# What Does This AAA Domain Want from a Binder?

## The target and its site

The target is an AAA domain-containing protein from a candidate division Zixibacteria bacterium; the sequence may be only one domain of it. The binder is a 91-residue minibinder. The poses and binding effects described here are plausible, but all are computed predictions, not measurements.

Target sequence: MQIIALINQKGGVGKTTCAINIGAGLNGLGKRVLLIDLDPQAHLTYSLGIPAHELNNTVYELLKGTVTLKEIIIERNGLSLVPSSLNLSGAE

Starting binder sequence: DLRRPRSADIFVIAEGLGARPVHVEVDDDGRLRVRVRDVDSGEVEDFTVDEPRSPLARSIAQVVRVALIVPRELAESGEEYVLILRKELAQ

Computed backbone of the complex, before any changes:
């Protein structure tokens, strides 16, 4: 299993576009791709048209062990995503 | 048994680090250690992600925790995935 992590400076939207384009390209080559949004601003999640502020189960809950991966994967535009949240569950 | 694997290899693309393979392992004390090879010299730099000293180390720590969980949960499906994790640099 191949694991790629794109880590960028705050406000670096270019890495979000890279993640989507790389994922779509690999998917077009017949690879199964799982995108994982670890950004508390949820830029990747929002870029895929998913309203992160309305989600109850995200990568946060996966890390806590309160949900399984199958419970949080969302399919959009032929890509699979583990969404992030805006930390709104933390009362910010 | 859903125990986490003791090691993983992650291809990291980050400002200040460049694009390189990163090896992560759990040591005997349960700490996450990151080993990064300098491509030019072959020297290995390492640091403990459980005590991160920089925004980059903190970001790697969060990536690592997911990179140890997700492959184990996907293994039961029998399908091979490419994982692409996107993380903004931690404060």
């Amino acid at each position: 299993m191949q694991i790629i992590a794109l880590i960028n400076q705050k406000g670096g939207v270019g890495k979000t576009t890279c993640a989507i384009n790389i994922g779509a390209g690999l998917n077009g080559l017949g690879k199964r791709v799982l995108l994982i949004d670890l950004d508390p601003q949820a830029h990747l999640t929002y870029s895929l048209g998913i309203p992160a502020h309305e989600l109850n189960n995200t990568v946060y809950e996966l890390l806590k062990g309160t949900v399984t991966l199958k419970e949080i994967i969302i399919e959009r535009n032929g890509l699979s995503l583990v969404p992030s949240s805006l930390n709104l569950s933390g009362a910010e | 048994d859903l125990r986490r694997p003791r090691s993983a290899d992650i291809f990291v693309i980050a400002e200040g680090l460049g694009a390189r393979p990163v090896h992560v392992e759990v040591d005997d004390d349960g700490r996450l250690r990151v080993r990064v090879r300098d491509v030019d010299s072959g020297e290995v730099e390492d640091f403990t992600v459980d005590e991160p000293r920089s925004p980059l180390a903190r970001s790697i720590a969060q990536v690592v925790r997911v990179a140890l969980i997700v492959p184990r949960e996907l293994a039961e499906s029998g399908e091979e995935y490419v994982l692409i994790l996107r993380k903004e640099l931690a404060q």

The site centres on two target strands, Gln2 to Asn8 and Arg32 to Asp37. They are rich in greasy side chains, and helix residues such as Leu62, Leu63 and Leu69 add more. Near one end the surface turns polar and charged, with Lys10, Lys15, Thr16 and Asp39.

The binder meets this site with three elements. Its first strand pairs with the target's Ile3 to Ile7. Its last strand, residues 82 to 88, forms backbone hydrogen bonds with both target strands. Its main helix lays greasy side chains over them.

Each mutant below starts from the best design so far. If it is predicted to be better, it takes over that role; otherwise its replacements are dropped.

## E15K and L83A

Were the binder to carry E15K and L83A, how would it fare against the target relative to the starting design? Glu15, in a loop, only grazes the target's Ile7 and Gln9. Leu83, on the last strand, sits against Met1, Ile3 and Leu34, and its backbone bonds to Gln2 and Ile4.

Result: Likely far worse than the starting design. Ala83 loses all its steady contacts and the whole pose shifts. A plausible reason is that alanine is too small to fill this greasy spot, though E15K may contribute.

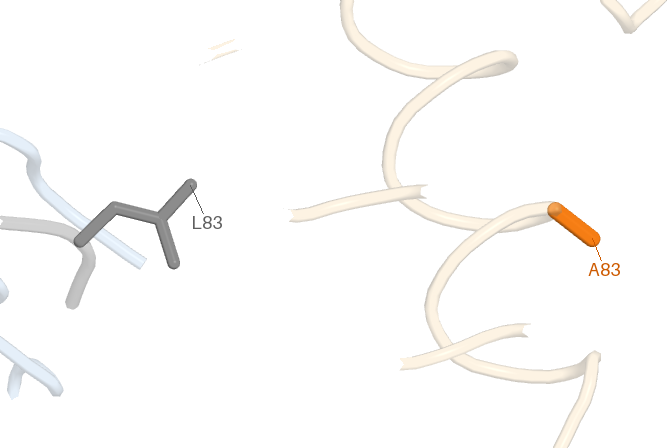
Close-up of L83A, with the old binder laid onto the new pose: old side chain gray, new one orange, target blue, and no target residue close enough to be drawn. Dashes in these pictures mark polar contacts in a single prediction; a bond that most other predictions lack is treated as absent in the text.

## L83I and K87A

What's the likely effect of L83I and K87A together? Leu83 has the contacts just described. Lys87, on the same strand, bonds through its backbone to Leu6 and Asn8, while its side chain lies against Leu38 and hydrogen-bonds to that residue's backbone.

Result: Likely a gain in binding, so both replacements are carried forward. Ile83 keeps Met1 and Ile3 and trades Leu34 for Ile36. Ala87 keeps its backbone bonds and its contact with Leu38. Perhaps it helps to remove a charge from beside greasy Leu38, but the pair is not separated.

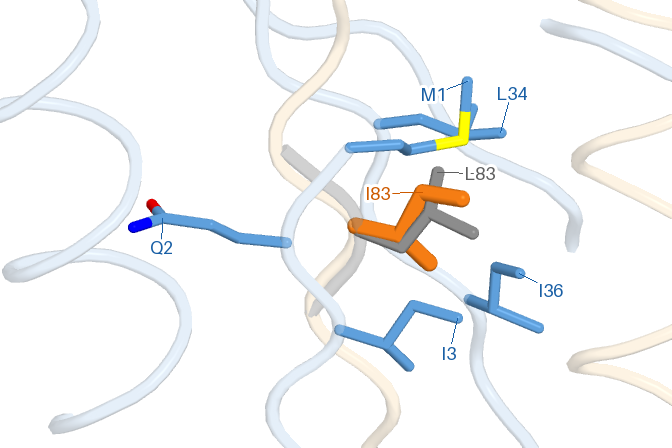
Close-up of L83I, with the target's Met1, Gln2, Ile3, Leu34 and Ile36.

## A67G and V82L

Claim: the A67G and V82L mutant is a better binder than the best design so far. Agree or disagree? Ala67, on the main helix, rests on the target's Ile3. Val82, opening the last strand, touches Leu26 and pairs with Arg32 and Leu34.

Result: Disagree; it is predicted to bind far worse. Gly67 only brushes Ile3, whereas Leu82 keeps its contacts and adds Gln2. Glycine has no side chain to offer Ile3, which may matter, but the larger Leu82 could share the blame.

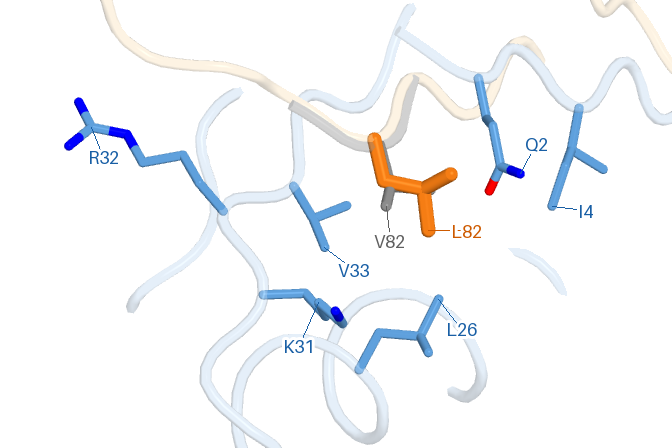
Close-up of V82L, with the target's Gln2, Ile4, Leu26, Lys31, Arg32 and Val33.

## P71Q and L74V

Were the binder to carry P71Q and L74V, how would it fare relative to the best design so far? Both residues are at the end of the main helix. Pro71 touches Met1; Leu74 touches Met1 and Leu69.

Result: Likely better than the best design so far, and both replacements are kept. Gln71 and Val74 still reach Met1, but Val74 gives up Leu69. Elsewhere, the binder's Val66 gains Val59 and its Ile84 gains Val33. The replaced residues' own contacts don't explain the improvement.

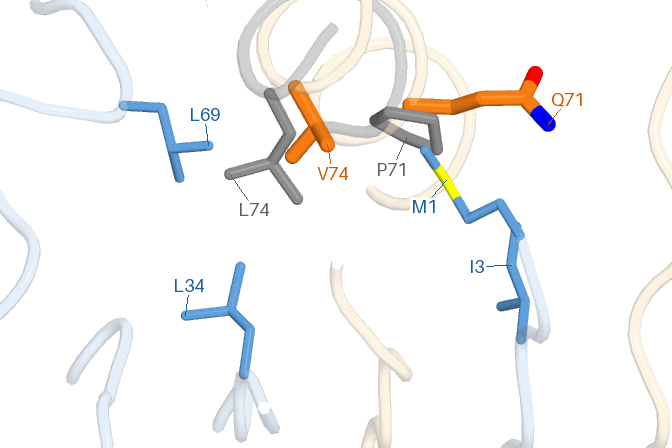
Close-up of P71Q and L74V, with the target's Met1, Ile3, Leu34 and Leu69.

## L85F and R86L

What's the likely effect of L85F and R86L? Leu85, mid-strand, nestles among Ala5, Ile36 and Leu38. Its neighbour Arg86 reaches the polar end: a salt bridge with Asp39 and side-chain hydrogen bonds to Thr16 and the backbone of Gly12.

Result: Likely a large loss in binding. Phe85 keeps its neighbours and adds Ile3. Leu86 lands against Lys15, Thr16 and Leu44. A greasy side chain is probably a poor match for charged Lys15 and polar Thr16, though L85F is not cleared.

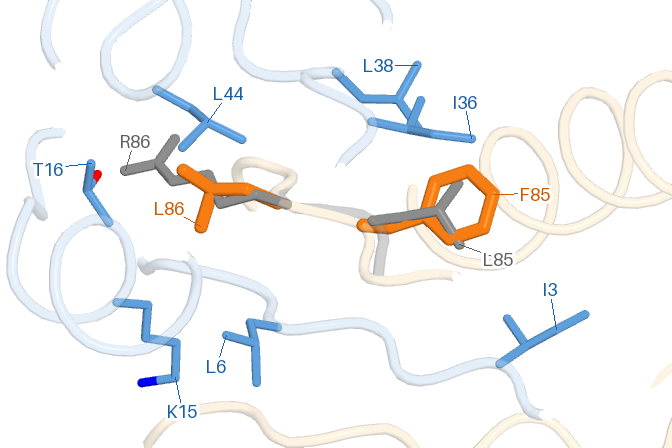
Close-up of L85F and R86L, with the target's Ile3, Leu6, Lys15, Thr16, Ile36, Leu38 and Leu44.

## A87E and E88K

Claim: the A87E and E88K mutant is a better binder than the best design so far. Agree or disagree? Ala87 touches Leu38. Glu88 sits on Lys10 and its side chain hydrogen-bonds to the backbone of Gly11, but its negative charge is close to that of Asp39.

Result: Disagree; it is predicted to bind worse. Glu87 keeps its backbone bonds and now lies against Ile7 and Leu38, while Lys88 swaps its old contacts for a hydrogen bond to Gln41. A likely problem is the charge of Glu87 against greasy neighbours, but E88K is tied up in the same result.

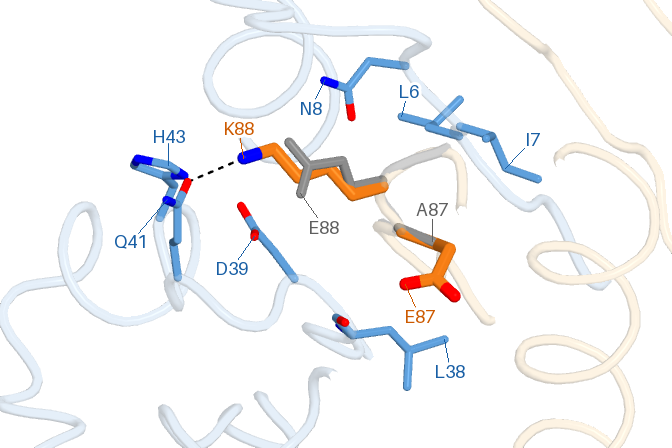
Close-up of A87E and E88K, with the target's Leu6, Ile7, Asn8, Leu38, Asp39, Gln41 and His43.

## Q62R and L85F

Were the binder to carry Q62R and L85F, how would it fare relative to the best design so far? Gln62, on the main helix, hardly meets Leu38 and Tyr60. Leu85 has the greasy neighbours already described.

Result: Likely far worse than the best design so far. Arg62 now lies on Leu38, and Phe85 again adds Ile3 to its old contacts. Arginine's charge beside Leu38 may be unfavourable, but the contacts don't settle which replacement is responsible.

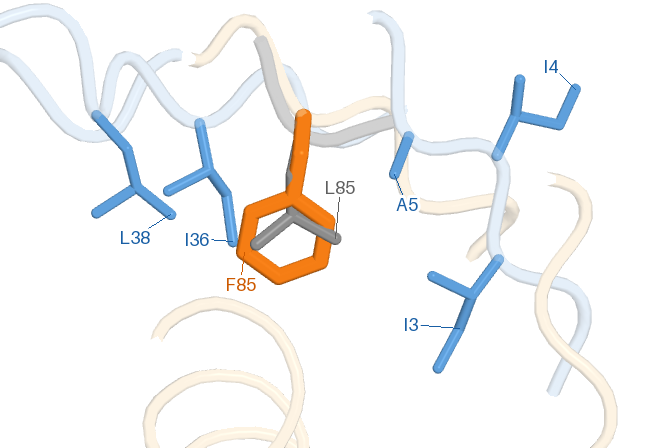
Close-up of L85F, with the target's Ile3, Ile4, Ala5, Ile36 and Leu38.

## I13D and L85F

What's the likely effect of I13D and L85F? Ile13, on the first strand, pairs with Ala5 and Ile7 through its backbone and rests its side chain on Leu6. Leu85 is as before.

Result: Likely a large loss in binding. Asp13 keeps the backbone pairing and gains a salt bridge with Lys15, but loses Leu6. Putting a charge in place of a greasy contact is a plausible cause, even with the new salt bridge; L85F remains a second suspect.

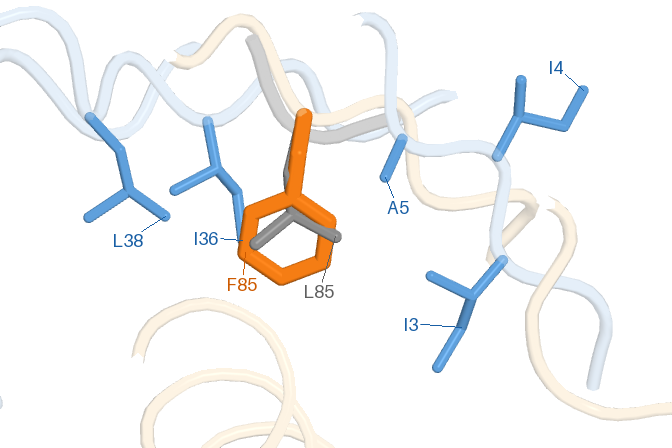
Close-up of L85F in the mutant that also carries I13D, with the target's Ile3, Ile4, Ala5, Ile36 and Leu38.

## I69D and E88Q

Claim: the I69D and E88Q mutant is a better binder than the best design so far. Agree or disagree? Ile69, on the main helix, touches Leu62 and Leu63. Glu88 contacts Lys10 and Gly11 near Asp39.

Result: Disagree; it is predicted to be about equal. Asp69 nearly loses its leucines, while Gln88 keeps Lys10 and adds Pro40. Removing the negative charge near Asp39 may offset a cost at position 69, or both changes may simply matter little.

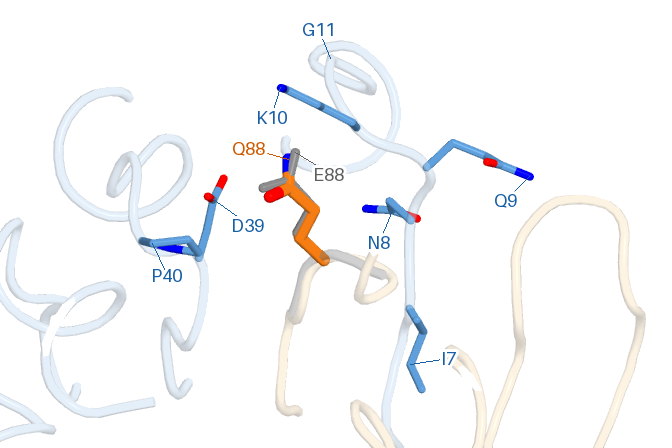
Close-up of E88Q, with the target's Ile7, Asn8, Gln9, Lys10, Gly11, Asp39 and Pro40.

## Q71Y and R86K

Were the binder to carry Q71Y and R86K, how would it fare relative to the best design so far? Gln71 touches Met1. Arg86 holds Asp39, Thr16 and Gly12.

Result: Likely worse than the best design so far. Tyr71 still touches Met1. Lys86 keeps the salt bridge and the Thr16 bond, loses the one to Gly12, and moves against Lys15. Two positive charges so close may repel, but Q71Y could equally be the cause.

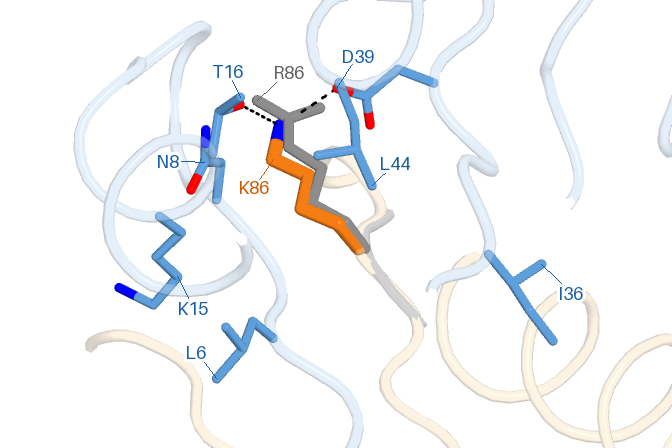
Close-up of R86K, with the target's Leu6, Asn8, Lys15, Thr16, Ile36, Asp39 and Leu44.

## Q62M and E88P

What's the likely effect of Q62M and E88P? Gln62 hardly meets the target, and Glu88 has its contacts with Lys10 and Gly11.

Result: Likely no real change. Met62 gains Leu63. Pro88 gives up Lys10 and Gly11 and lies against Asp39 and Pro40. As with glutamine, losing the negative charge near Asp39 may compensate for the lost contacts.

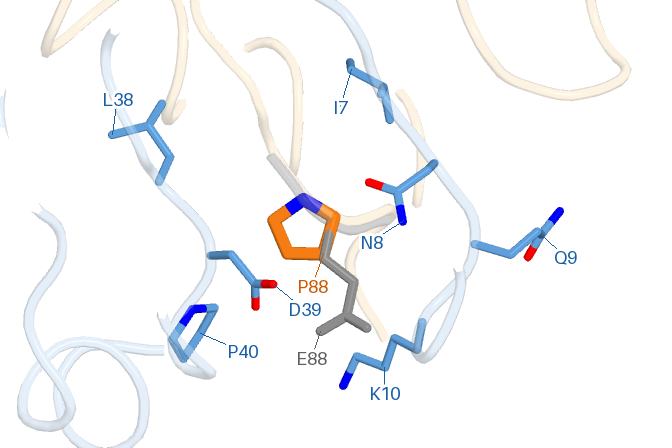
Close-up of E88P, with the target's Ile7, Asn8, Gln9, Lys10, Leu38, Asp39 and Pro40.

## E15K and I84A

Claim: the E15K and I84A mutant is a better binder than the best design so far. Agree or disagree? Glu15 is now better engaged, touching Asn8, Gln9 and Lys15 and hydrogen-bonding to Ile7 and Gln9. Ile84 fills a greasy pocket of Leu6, Ile22, Val33 and Leu35.

Result: Disagree; it is predicted to bind far worse. Lys15 of the binder keeps only Gln9, and Ala84 keeps its backbone pairing but none of its side-chain contacts. Alanine is probably too small for this pocket, with E15K a possible contributor.

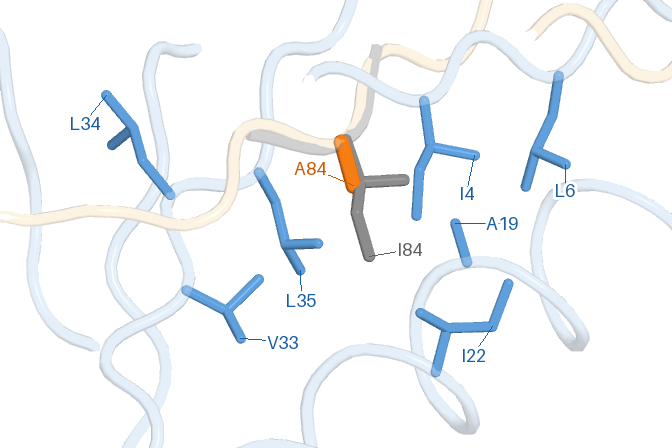
Close-up of I84A, with the target's Ile4, Leu6, Ala19, Ile22, Val33, Leu34 and Leu35.

## D9E and Q71R

Were the binder to carry D9E and Q71R, how would it fare relative to the best design so far? Asp9, at the start of the first strand, only skims Ile3. Gln71 touches Met1.

Result: Likely worse than the best design so far. Glu9 still skims Ile3 and Arg71 still touches Met1, so the contacts at these positions don't explain the loss.

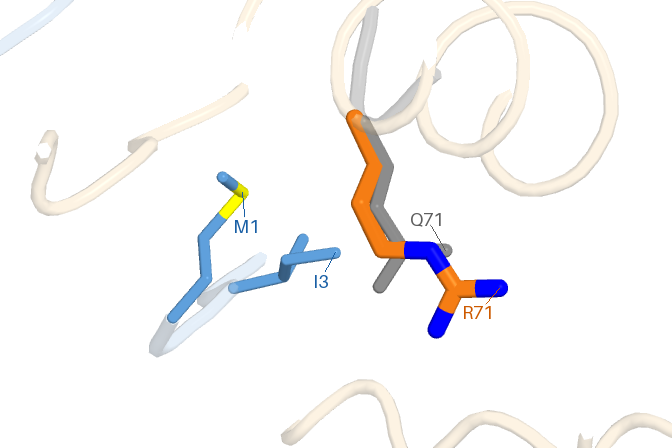
Close-up of Q71R, with the target's Met1 and Ile3.

## V12D and E79N

What's the likely effect of V12D and E79N? Val12, on the first strand, rests on Ile7. Glu79, in the loop before the last strand, forms a salt bridge with Arg32.

Result: Likely a large loss in binding. Asp12 has no lasting contact, Asn79 scarcely meets Arg32, and the binder's Phe11 loses its backbone pairing with Ile3 and Ala5. A charge facing greasy Ile7 is a likely culprit, but the lost salt bridge may also count.

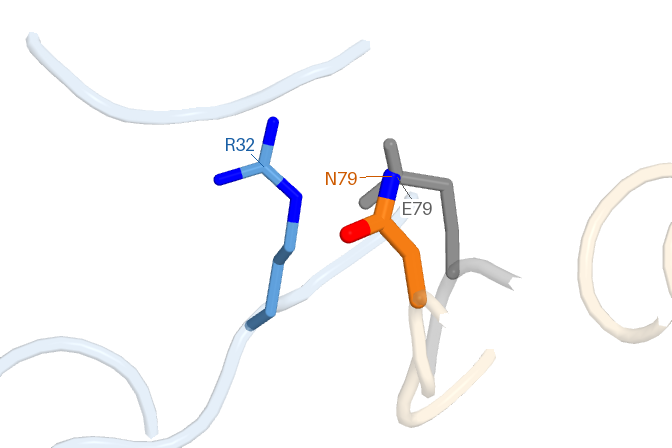
Close-up of E79N, with the target's Arg32.

## V70R and L89F

Claim: the V70R and L89F mutant is a better binder than the best design so far. Agree or disagree? Val70, on the main helix, touches Ile36 and Leu69. Leu89, just past the last strand, touches Ile7 and Gln9.

Result: Disagree; it is predicted to bind far worse. Phe89 keeps its contacts and adds Asn8, while Arg70 trades Ile36 for Leu34. The likelier problem is a charged side chain among greasy ones, though L89F is not ruled out.

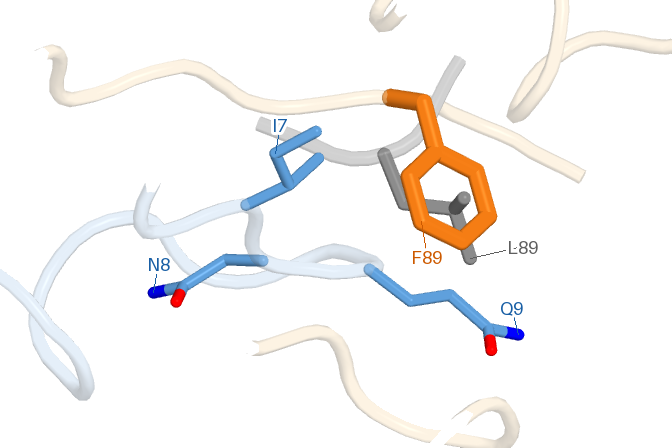
Close-up of L89F, with the target's Ile7, Asn8 and Gln9.

## L85F and R86A

Were the binder to carry L85F and R86A, how would it fare relative to the best design so far? Leu85 sits among Ala5, Ile36 and Leu38; Arg86 holds Asp39, Thr16 and Gly12.

Result: Likely on par with the best design so far. Phe85 adds Ile3, and Ala86 loses the salt bridge but touches Leu44. With Phe85 present in both, Ala86 is predicted to do far better than Leu86, perhaps because it is too small to press a greasy surface on Lys15 and Thr16.

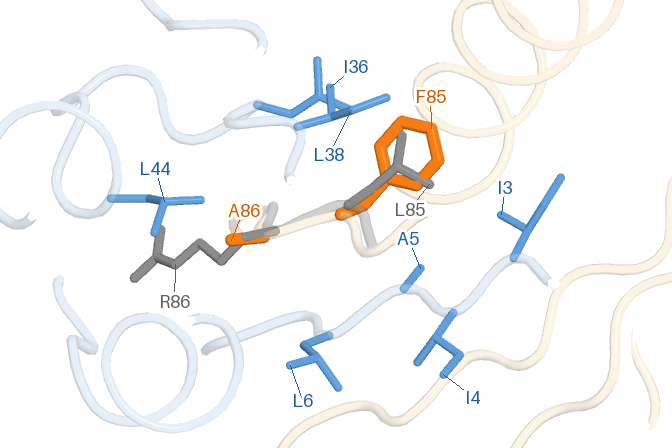
Close-up of L85F and R86A, with the target's Ile3, Ile4, Ala5, Leu6, Ile36, Leu38 and Leu44.

## A14F and V70L

What's the likely effect of A14F and V70L? Ala14, ending the first strand, just grazes Ile7. Val70 touches Ile36 and Leu69.

Result: Likely a loss in binding. Phe14 gains Ile7, but Leu70 loses Leu69, and the binder's Val66 loses Ile36 and Val59. The added bulk may disturb the helix's fit; which replacement does so is unclear.

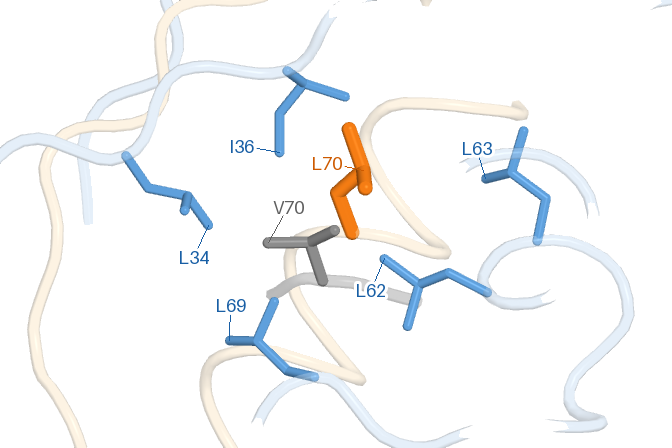
Close-up of V70L, with the target's Leu34, Ile36, Leu62, Leu63 and Leu69.

## E15P and Y81F

Claim: the E15P and Y81F mutant is a better binder than the best design so far. Agree or disagree? Glu15 bonds to Ile7 and Gln9 and touches Lys15. Tyr81, just before the last strand, lies along Arg32, Val33 and Leu34.

Result: Disagree; it is predicted to bind worse. Phe81 keeps all of Tyr81's contacts. Pro15 keeps Asn8 and Gln9 but loses its hydrogen bonds and Lys15. Proline's limited capacity for backbone hydrogen bonding is a likely reason, though Y81F is not excluded.

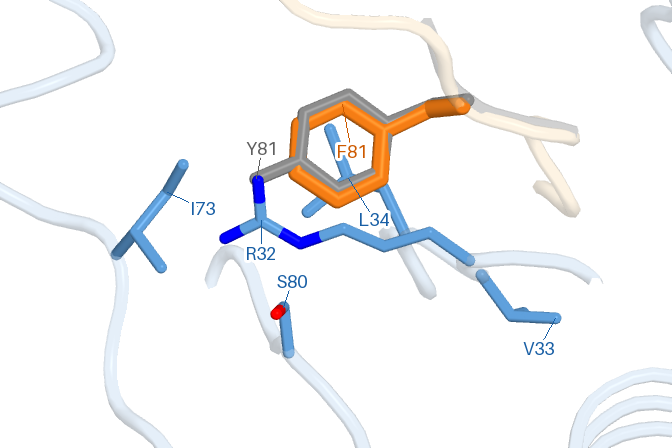
Close-up of Y81F, with the target's Arg32, Val33, Leu34, Ile73 and Ser80.

## The overall best design

The overall best is the mutant that combines P71Q, L74V, L83I and K87A. It is predicted to bind far better than the starting design.

Final binder sequence: DLRRPRSADIFVIAEGLGARPVHVEVDDDGRLRVRVRDVDSGEVEDFTVDEPRSPLARSIAQVVRVALIVQREVAESGEEYVIILRAELAQ

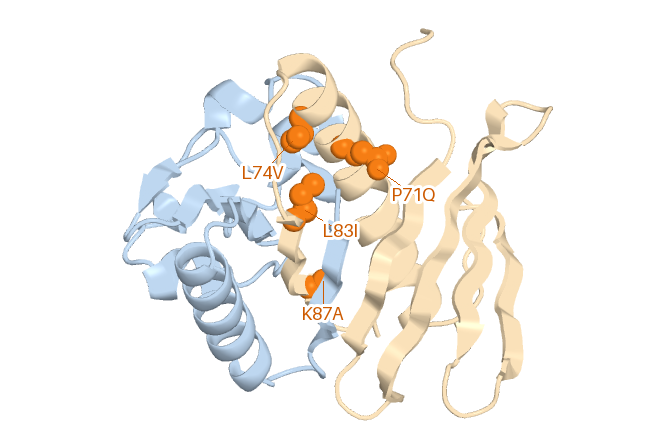
The whole final complex, with the target pale blue, the binder pale orange, and the side chains that differ from the start shown as orange spheres.

## What this target wants from a binder

The predictions favor a last strand that pairs with both target strands and fills the greasy space between them. Positions 83 and 84 appear to want mid-sized greasy side chains, as alanine at either comes with a large loss, each time alongside E15K. Leucine suits position 85; phenylalanine is tolerated beside Ala86 but not in the other pairs tried.

At position 86, arginine reaches the polar end well, and alanine also seems acceptable. Leucine does not, and lysine is doubtful. Small alanine suits position 87, where glutamate accompanies a loss. Position 88 tolerates glutamine or proline, while lysine is suspect.

On the first strand, keep positions 12 and 13 greasy: aspartate at either accompanies a large loss. On the helix, valine is the safest choice at 70, and glutamine at 71 looks better than tyrosine or arginine. Position 69 seems more forgiving. Glutamate at 15 and 79 suits nearby Lys15 and Arg32, and no replacement tried at either position helps.

Above all, avoid placing charges against the greasy strands or shrinking the side chains that fill them. Most replacements were tested in pairs, so these lessons are leanings, not proofs.